Designing a nanobody against a bacterial thioesterase-domain protein

The target was a thioesterase domain-containing protein from Bacteria, and the binder was a nanobody, a single antibody domain of 112 residues. The two starting sequences were as follows.

Target sequence: MNKSQLLKLTAENELMRFLGIEILEAGAERVVLTMEVTPKVHQYAGIMNGGVSLYLCETAASVGVVANADLGRVTPVGIEINANHLRAVSKGRLTVVATPLYPGRTLNVWQIEITNEKGKLICTSRCTVLLQNRPAYPMYSRDE
Starting nanobody sequence: EVQLVESGGGLVQAGGSLRLSCVASGIIVRLTVMAWYRQPPGNERDWVATIDSKSESYADSVKGRFTVSRDNAKNTLYLQMNSLEPEDTATYYCWDQVRKIWGQGTLVTVSS

Folding the sequences together gives this model.
Amino acid sequence: MNKSQLLKLTAENELMRFLGIEILEAGAERVVLTMEVTPKVHQYAGIMNGGVSLYLCETAASVGVVANADLGRVTPVGIEINANHLRAVSKGRLTVVATPLYPGRTLNVWQIEITNEKGKLICTSRCTVLLQNRPAYPMYSRDE
Amino acid sequence: EVQLVESGGGLVQAGGSLRLSCVASGIIVRLTVMAWYRQPPGNERDWVATIDSKSESYADSVKGRFTVSRDNAKNTLYLQMNSLEPEDTATYYCWDQVRKIWGQGTLVTVSS
């Protein structure tokens, strides 16, 4: 599976489509997502659930790792994410920007910022992705 | 390098119209989040409008009078300003929200 096919599968994923997440840019040095804040992402108090911010951030980091990785050699696996929720949001369109902090061969660390339509910081995040080597010899997959 | 160059400012009478342009180089306007801001004399920069691939949003003070748009073939962002009021007098700036890059600004003066 090549990078273009994986990015298409990511964009067409049911959760991505349900949330209305759009990938504007998916490159080695930057990933940009957008999403409209609608009632389906609200918590009981009518503001966006903080977990949706974390989903956006992890998705952006994963897309960035895919853009940088040799997918024939490694499989990316998310292992840690942290975030600070700095501003509530109940409506409008969000911009998610992810940039690499450490694009290593084994560990990839990305920084993500979410801003509202006025450019104000909603959330800041750091996500660590492990690049696992693909098995050179899968024991269970011979001619079965 | 990224550059944003605004033009189209000038002197206009109240009730008039003006279209501002922001020509971009080093980025593709269609693939980013662009905005207009304005700075009235002696005041801070205020948000005016934002546009991305799916939507446009406007400050309450300009809604219904201003329209943000883009021409992807010319890599240009526009602000159409109608029913101008003296309170719209400001230096108008183009902004790339993703890269946090400002243009140089273009002055709009609305006389009563």

Residues in both chains are numbered sequentially from the first residue shown, so the nanobody numbers do not follow an antibody numbering scheme. No binder described here was made or tested: the structures and the binding outcomes alike are computed predictions.

The site on the target was a patch of strands edged by loops, and it was rich in charge. The strands supplied Glu22, Glu25 and Glu113 as acids, Arg30 and Arg93 as bases, and Leu24, Val32, Thr34, Thr95, Val97 and Thr115 as smaller or less polar surface. The loops supplied Gly92 and the stretch Asn116 to Gly119.

The starting nanobody met this patch with complementary charges. In CDR2, binder Asp52 paired with target Arg93, and binder Lys54 lay against Glu22 and Arg93. In CDR3, binder Arg99 paired with Glu25 despite having Arg30 nearby, and binder Lys100 paired with Glu113. Binder Val33 in CDR1 rested on Thr95, while Val98 in CDR3 covered Val32 and Val97. The side chains of Tyr37, Trp47 and Thr50 hydrogen-bonded to the backbone of the 117–118 loop, and Gln97 bonded to Thr115 and to the backbone of Asn116. This design was the first template.

The first design carried Ser57→Phe, near the end of CDR2. The mutation was predicted to be beneficial to binding. Serine had touched only Glu117 of the target, whereas phenylalanine covered Gly92, Arg93 and Glu117. The likely reason is size: a large aromatic side chain can bury more surface than a small polar one. Phe57 was carried forward in the new template.

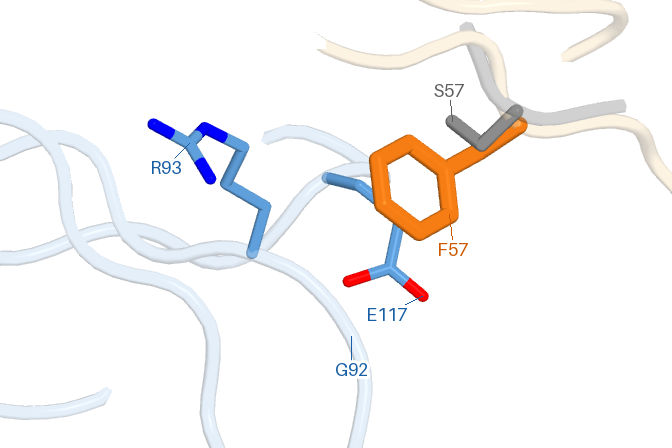
Close-up of Ser57→Phe with target residues Gly92, Arg93 and Glu117; the old side chain is gray, the new one orange and the target's residues blue. These views use one predicted model apiece and draw its polar contacts as dashes; the description keeps to bonds found in a majority of the models.

The next design tested Ser53→Asn, also in CDR2. Versus the template, it was predicted to bind about equally well. Ser53 had hydrogen-bonded to target Glu22; Asn53 gave that up, bonding to Thr34 and resting on Leu24 instead. One polar contact probably made up for the other. The template was unchanged, with serine at 53.

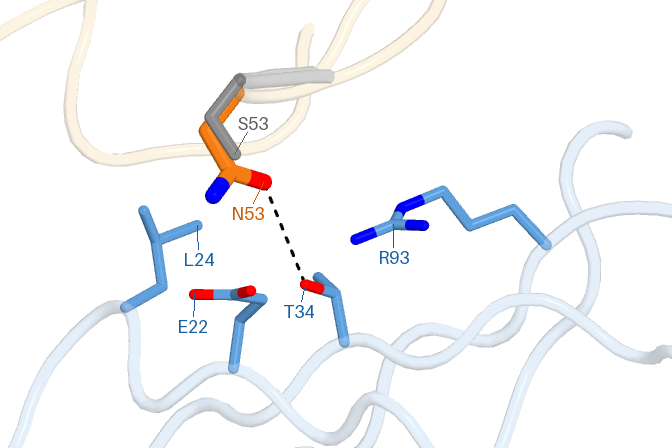
Close-up of Ser53→Asn with target residues Glu22, Leu24, Thr34 and Arg93.

Three CDR2 mutations were then combined: Asp52→Gln/Lys54→Asn/Phe57→Asp. Modelled against the target, this variant showed a large predicted loss in affinity. In the template, Asp52 paired with Arg93, Lys54 lay on Glu22 and Arg93, and Phe57 covered Gly92, Arg93 and Glu117. The variant could not be placed reliably, so its new contacts cannot be read. Two charged side chains and one large aromatic were removed together, which plausibly weakened the loop's hold, but the blame cannot be divided among them. The template stayed as it was.

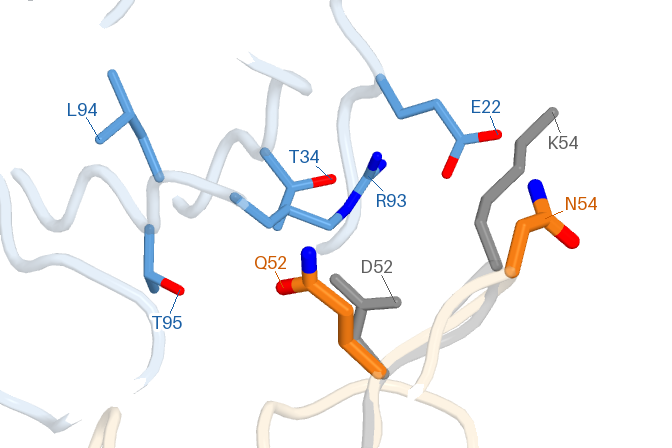
Close-up of Asp52→Gln and Lys54→Asn, with the variant laid onto the earlier design's pose, and target residues Glu22, Thr34, Arg93, Leu94 and Thr95.

Next came Thr50→His, at the start of CDR2. The mutation was predicted to be strongly detrimental to binding. The threonine side chain had hydrogen-bonded to the backbone of target Glu117 and also rested against that residue. No trustworthy position was predicted for the histidine variant. Histidine is much bulkier than threonine, and it may not have fitted in this template. Thr50 was kept.

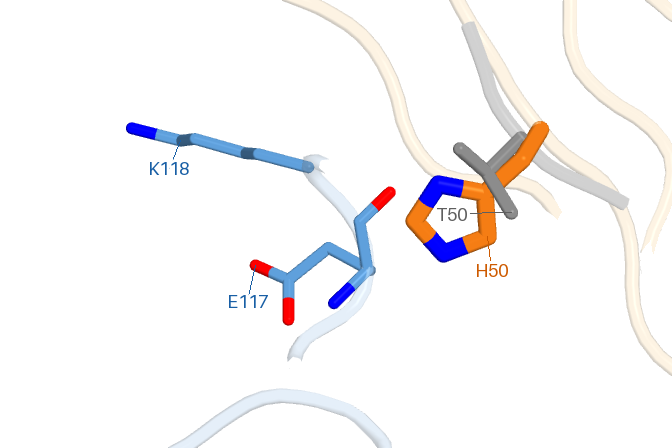
Close-up of Thr50→His, with the variant laid onto the earlier design's pose, and target residues Glu117 and Lys118.

Position 57 was revisited with Phe57→Met. Versus the template, the methionine variant was predicted to bind about equally well. Phe57 had covered Gly92, Arg93 and Glu117; Met57 kept the last two and lost Gly92. Both side chains are large and mostly apolar, which probably explains why they were interchangeable here. Phenylalanine remained in the template.

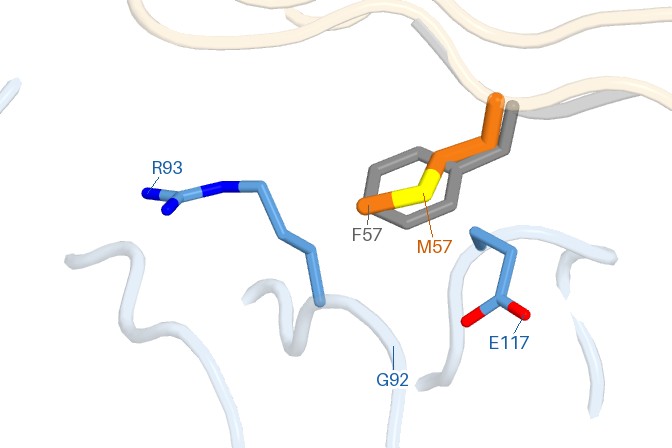
Close-up of Phe57→Met with target residues Gly92, Arg93 and Glu117.

The following design changed Lys54→Asn alone. Modelled against the target, it gave a predicted loss in affinity. Lys54 had lain against Glu22 and Arg93, while Asn54 made no lasting contact with the target, and binder Arg99 also lost its packing on Arg30. Asparagine is shorter and uncharged, so it probably could not replace lysine beside the acidic Glu22. Lys54 was retained.

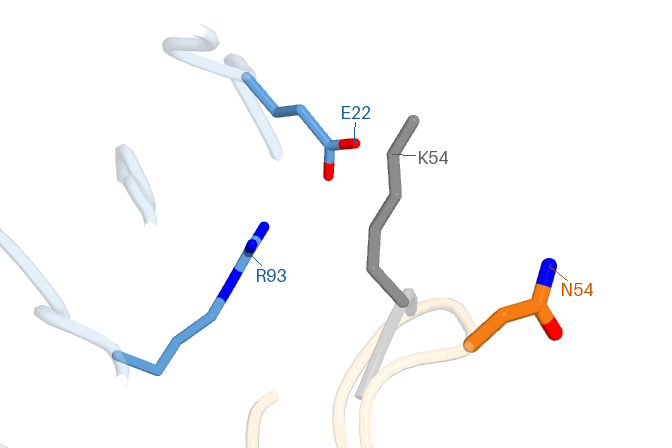
Close-up of Lys54→Asn with target residues Glu22 and Arg93.

Asp52→Tyr was tried next, again as a single mutation. It was predicted to be strongly detrimental to binding. Asp52 had both packed against target Arg93 and formed a salt bridge with it; the tyrosine variant had no dependable predicted placement. Tyrosine carries no negative charge to pair with the arginine, and that loss is the likeliest reason. Asp52 stayed.

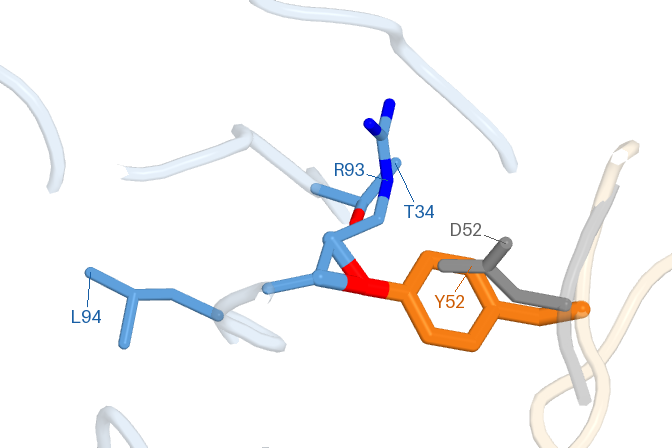
Close-up of Asp52→Tyr with target residues Thr34, Arg93 and Leu94.

In CDR1, the design Val33→Gln replaced a small apolar side chain with a longer polar one. Versus the template, it was predicted to bind far worse. Val33 had rested on target Thr95, and the model gave no reliable arrangement for Gln33. A polar amide was probably a poor substitute for valine in this spot. The template kept Val33.

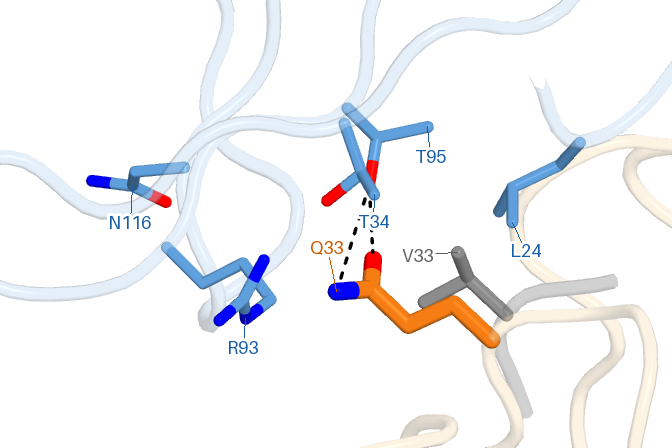
Close-up of Val33→Gln with target residues Leu24, Thr34, Arg93, Thr95 and Asn116.

Another triple followed: Asp52→Phe/Lys54→Arg/Arg99→Gln. Modelled against the target, it showed a large predicted loss in affinity. The template's Asp52 paired with Arg93, Lys54 lay on Glu22 and Arg93, and Arg99 paired with Glu25 while packing on Arg30. The variant's own contacts were too uncertain to use. Losing charge at both 52 and 99 would be expected to hurt, but the triple does not show how much each mutation mattered, or whether arginine at 54 was harmful at all. None of the three was carried forward.

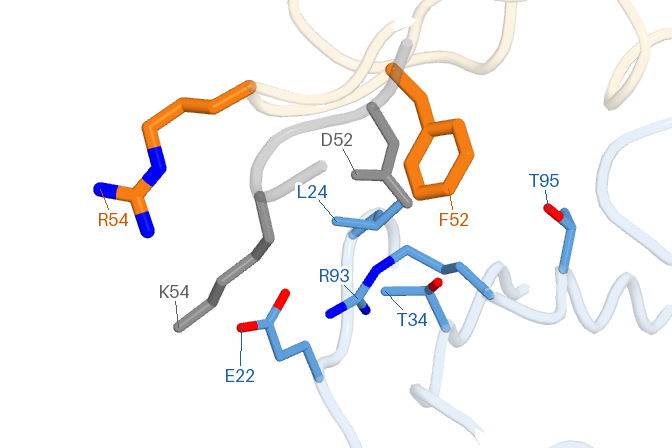
Close-up of Asp52→Phe and Lys54→Arg with target residues Glu22, Leu24, Thr34, Arg93 and Thr95.

The next design joined Thr32→Ser in CDR1 with two CDR2 mutations, as Thr32→Ser/Ser53→Pro/Phe57→Leu. Together they were predicted to be beneficial to binding. Residue 32 had no steady contact with the target before or after. Ser53 had bonded to Glu22, whereas Pro53 rested on Leu24; Leu57 kept Glu117 but gave up Gly92 and Arg93, and Val33 lost its contact with Thr95. The contact list is hardly richer, so it does not explain the gain, and no single mutation can be credited. All three entered the new template.

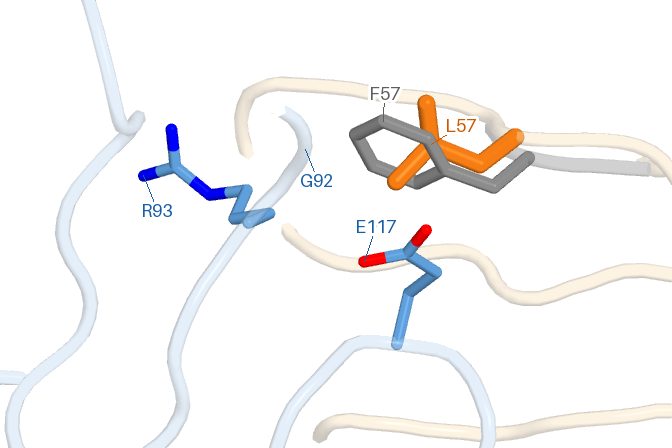
Close-up of Phe57→Leu with target residues Gly92, Arg93 and Glu117.

On this template, Ser55→Gln was tried in CDR2. Versus the template, it was predicted to bind worse. Ser55 had only grazed target Arg93, while Gln55 hydrogen-bonded to it and packed against it. The added contacts do not explain the loss; they show that more contact is not always better. Ser55 was kept.

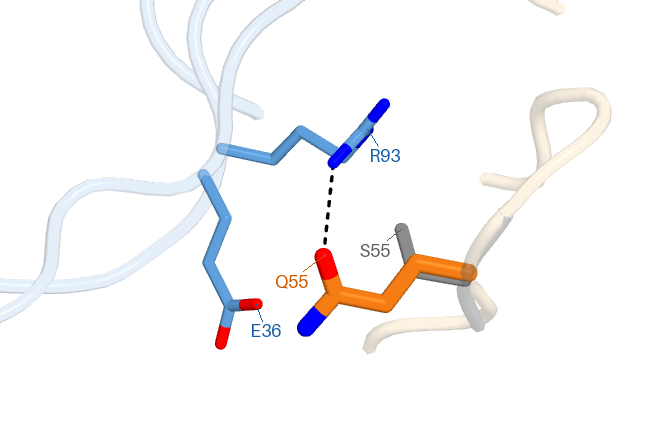
Close-up of Ser55→Gln with target residues Glu36 and Arg93.

Attention then moved to CDR3 with Lys100→Val. Modelled against the target, it gave a large predicted loss in affinity. Lys100 had formed a salt bridge with target Glu113, and the valine variant had no confidently predicted pose. Valine cannot pair with an acid, so the missing charge is the probable cause. Lys100 remained.

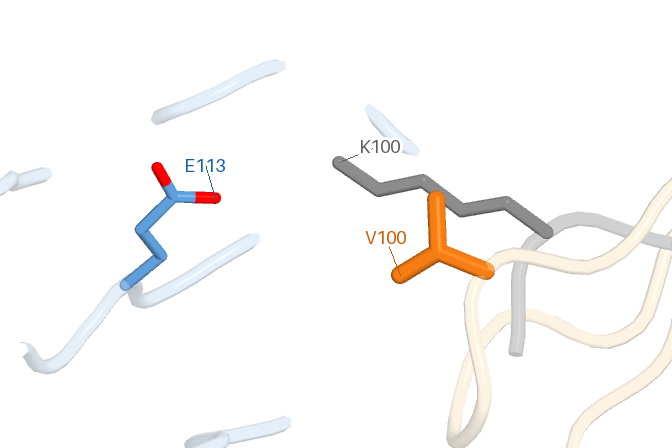
Close-up of Lys100→Val with target residue Glu113.

Three CDR2 mutations came next: Asp52→Ser/Pro53→Leu/Lys54→Arg. The combination was predicted to be strongly detrimental to binding. In the template, Asp52 paired with Arg93, Pro53 rested on Leu24, and Lys54 paired with Glu22 while also touching Arg93. How the variant sat was too uncertain to interpret. Loss of the negative charge at 52 may well have contributed, but the effects of leucine at 53 and arginine at 54 remain unresolved. The template was unchanged.

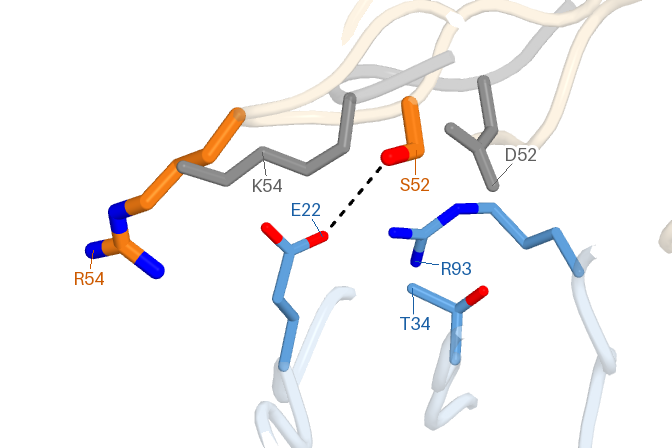
Close-up of Asp52→Ser and Lys54→Arg with target residues Glu22, Thr34 and Arg93.

Arg99→Tyr tested the other charged CDR3 position by itself. Versus the template, it was predicted to bind far worse. Arg99 had paired with target Glu25 and packed on Arg30, even though Arg30 carries the same charge. The tyrosine variant could not be positioned with confidence. Tyrosine is large but uncharged, so the loss of the pairing with Glu25 is the likely reason. Arg99 stayed.

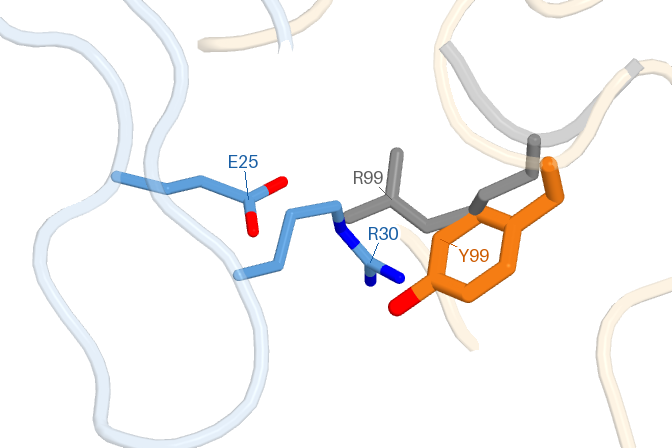
Close-up of Arg99→Tyr, with the variant laid onto the earlier design's pose, and target residues Glu25 and Arg30.

Thr50→His was then repeated, now on the template with Ser32, Pro53 and Leu57. Modelled against the target, it gave a predicted gain in affinity. The hydrogen bond from Thr50 to the backbone of Glu117 was gone, but His50 packed on both Arg93 and Glu117. Elsewhere, Val33 regained Thr95, Trp95 reached Gly119 and Val98 reached Arg30. The larger ring probably gained more by packing than the lost bond had supplied. The same mutation had failed earlier, so its effect depended on its surroundings, though which of the three changes made the difference was not tested. His50 joined the template.

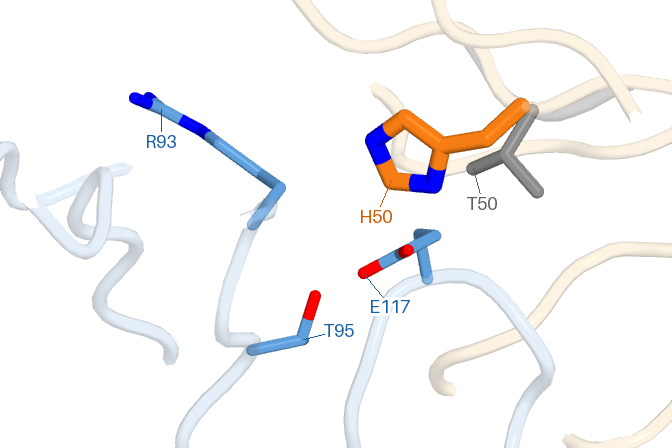
Close-up of Thr50→His with target residues Arg93, Thr95 and Glu117.

Val33→Gln was also repeated on this newer template. It was predicted to be strongly detrimental to binding. Gln33 still packed on Thr95, as Val33 had, but binder Val98 and Arg99 both lost their packing on Arg30. Keeping the contact with Thr95 was therefore not enough; a longer, polar side chain again seemed unsuited to this position. Val33 was kept.

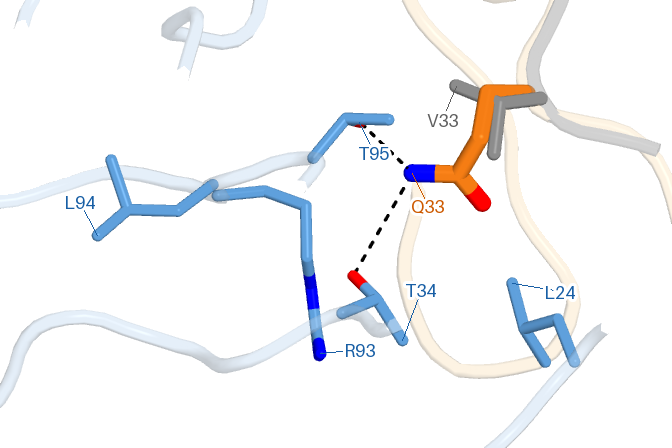
Close-up of Val33→Gln with target residues Leu24, Thr34, Arg93, Leu94 and Thr95.

The best design overall was therefore the one carrying Thr32→Ser/Thr50→His/Ser53→Pro/Ser57→Leu relative to the starting nanobody. It was predicted to bind far better than that start, and its interface was modelled with confidence.

Final nanobody sequence: EVQLVESGGGLVQAGGSLRLSCVASGIIVRLSVMAWYRQPPGNERDWVAHIDPKSELYADSVKGRFTVSRDNAKNTLYLQMNSLEPEDTATYYCWDQVRKIWGQGTLVTVSS

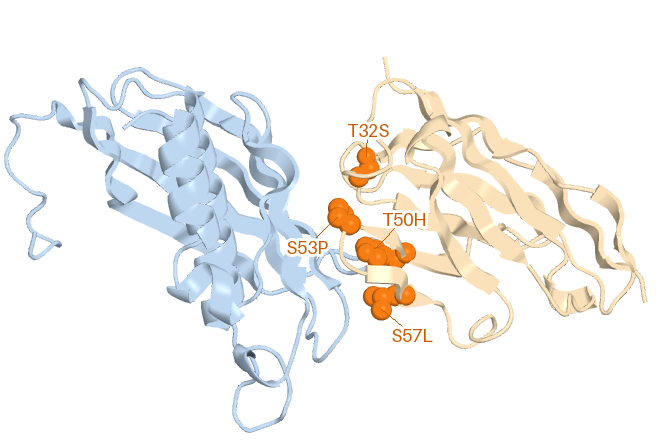
The whole final complex, with the target pale blue, the binder pale orange, and the side chains that differ from the start shown as orange spheres.

Taken together, the predictions favor a binder that answers this target's charges one by one. They favor an acid at 52 facing Arg93, and bases at 99 and 100 facing Glu25 and Glu113; uncharged replacements tested singly at each of these positions were predicted to be far worse. Lysine at 54 suits Glu22, and asparagine there was predicted to be weaker, while arginine was never tested apart from other mutations. Position 33 favors a small apolar side chain over glutamine. Position 57 favors a sizeable apolar one: phenylalanine improved on serine and methionine matched it, while leucine did well only as part of a combination. Position 53 tolerated asparagine, and proline there belonged to a successful group without being proven alone. Position 50 can take histidine, but only in a suitable background. What to avoid is removing the charged partners, adding polarity at 33, or enlarging Ser55 to glutamine merely to gain contacts with Arg93.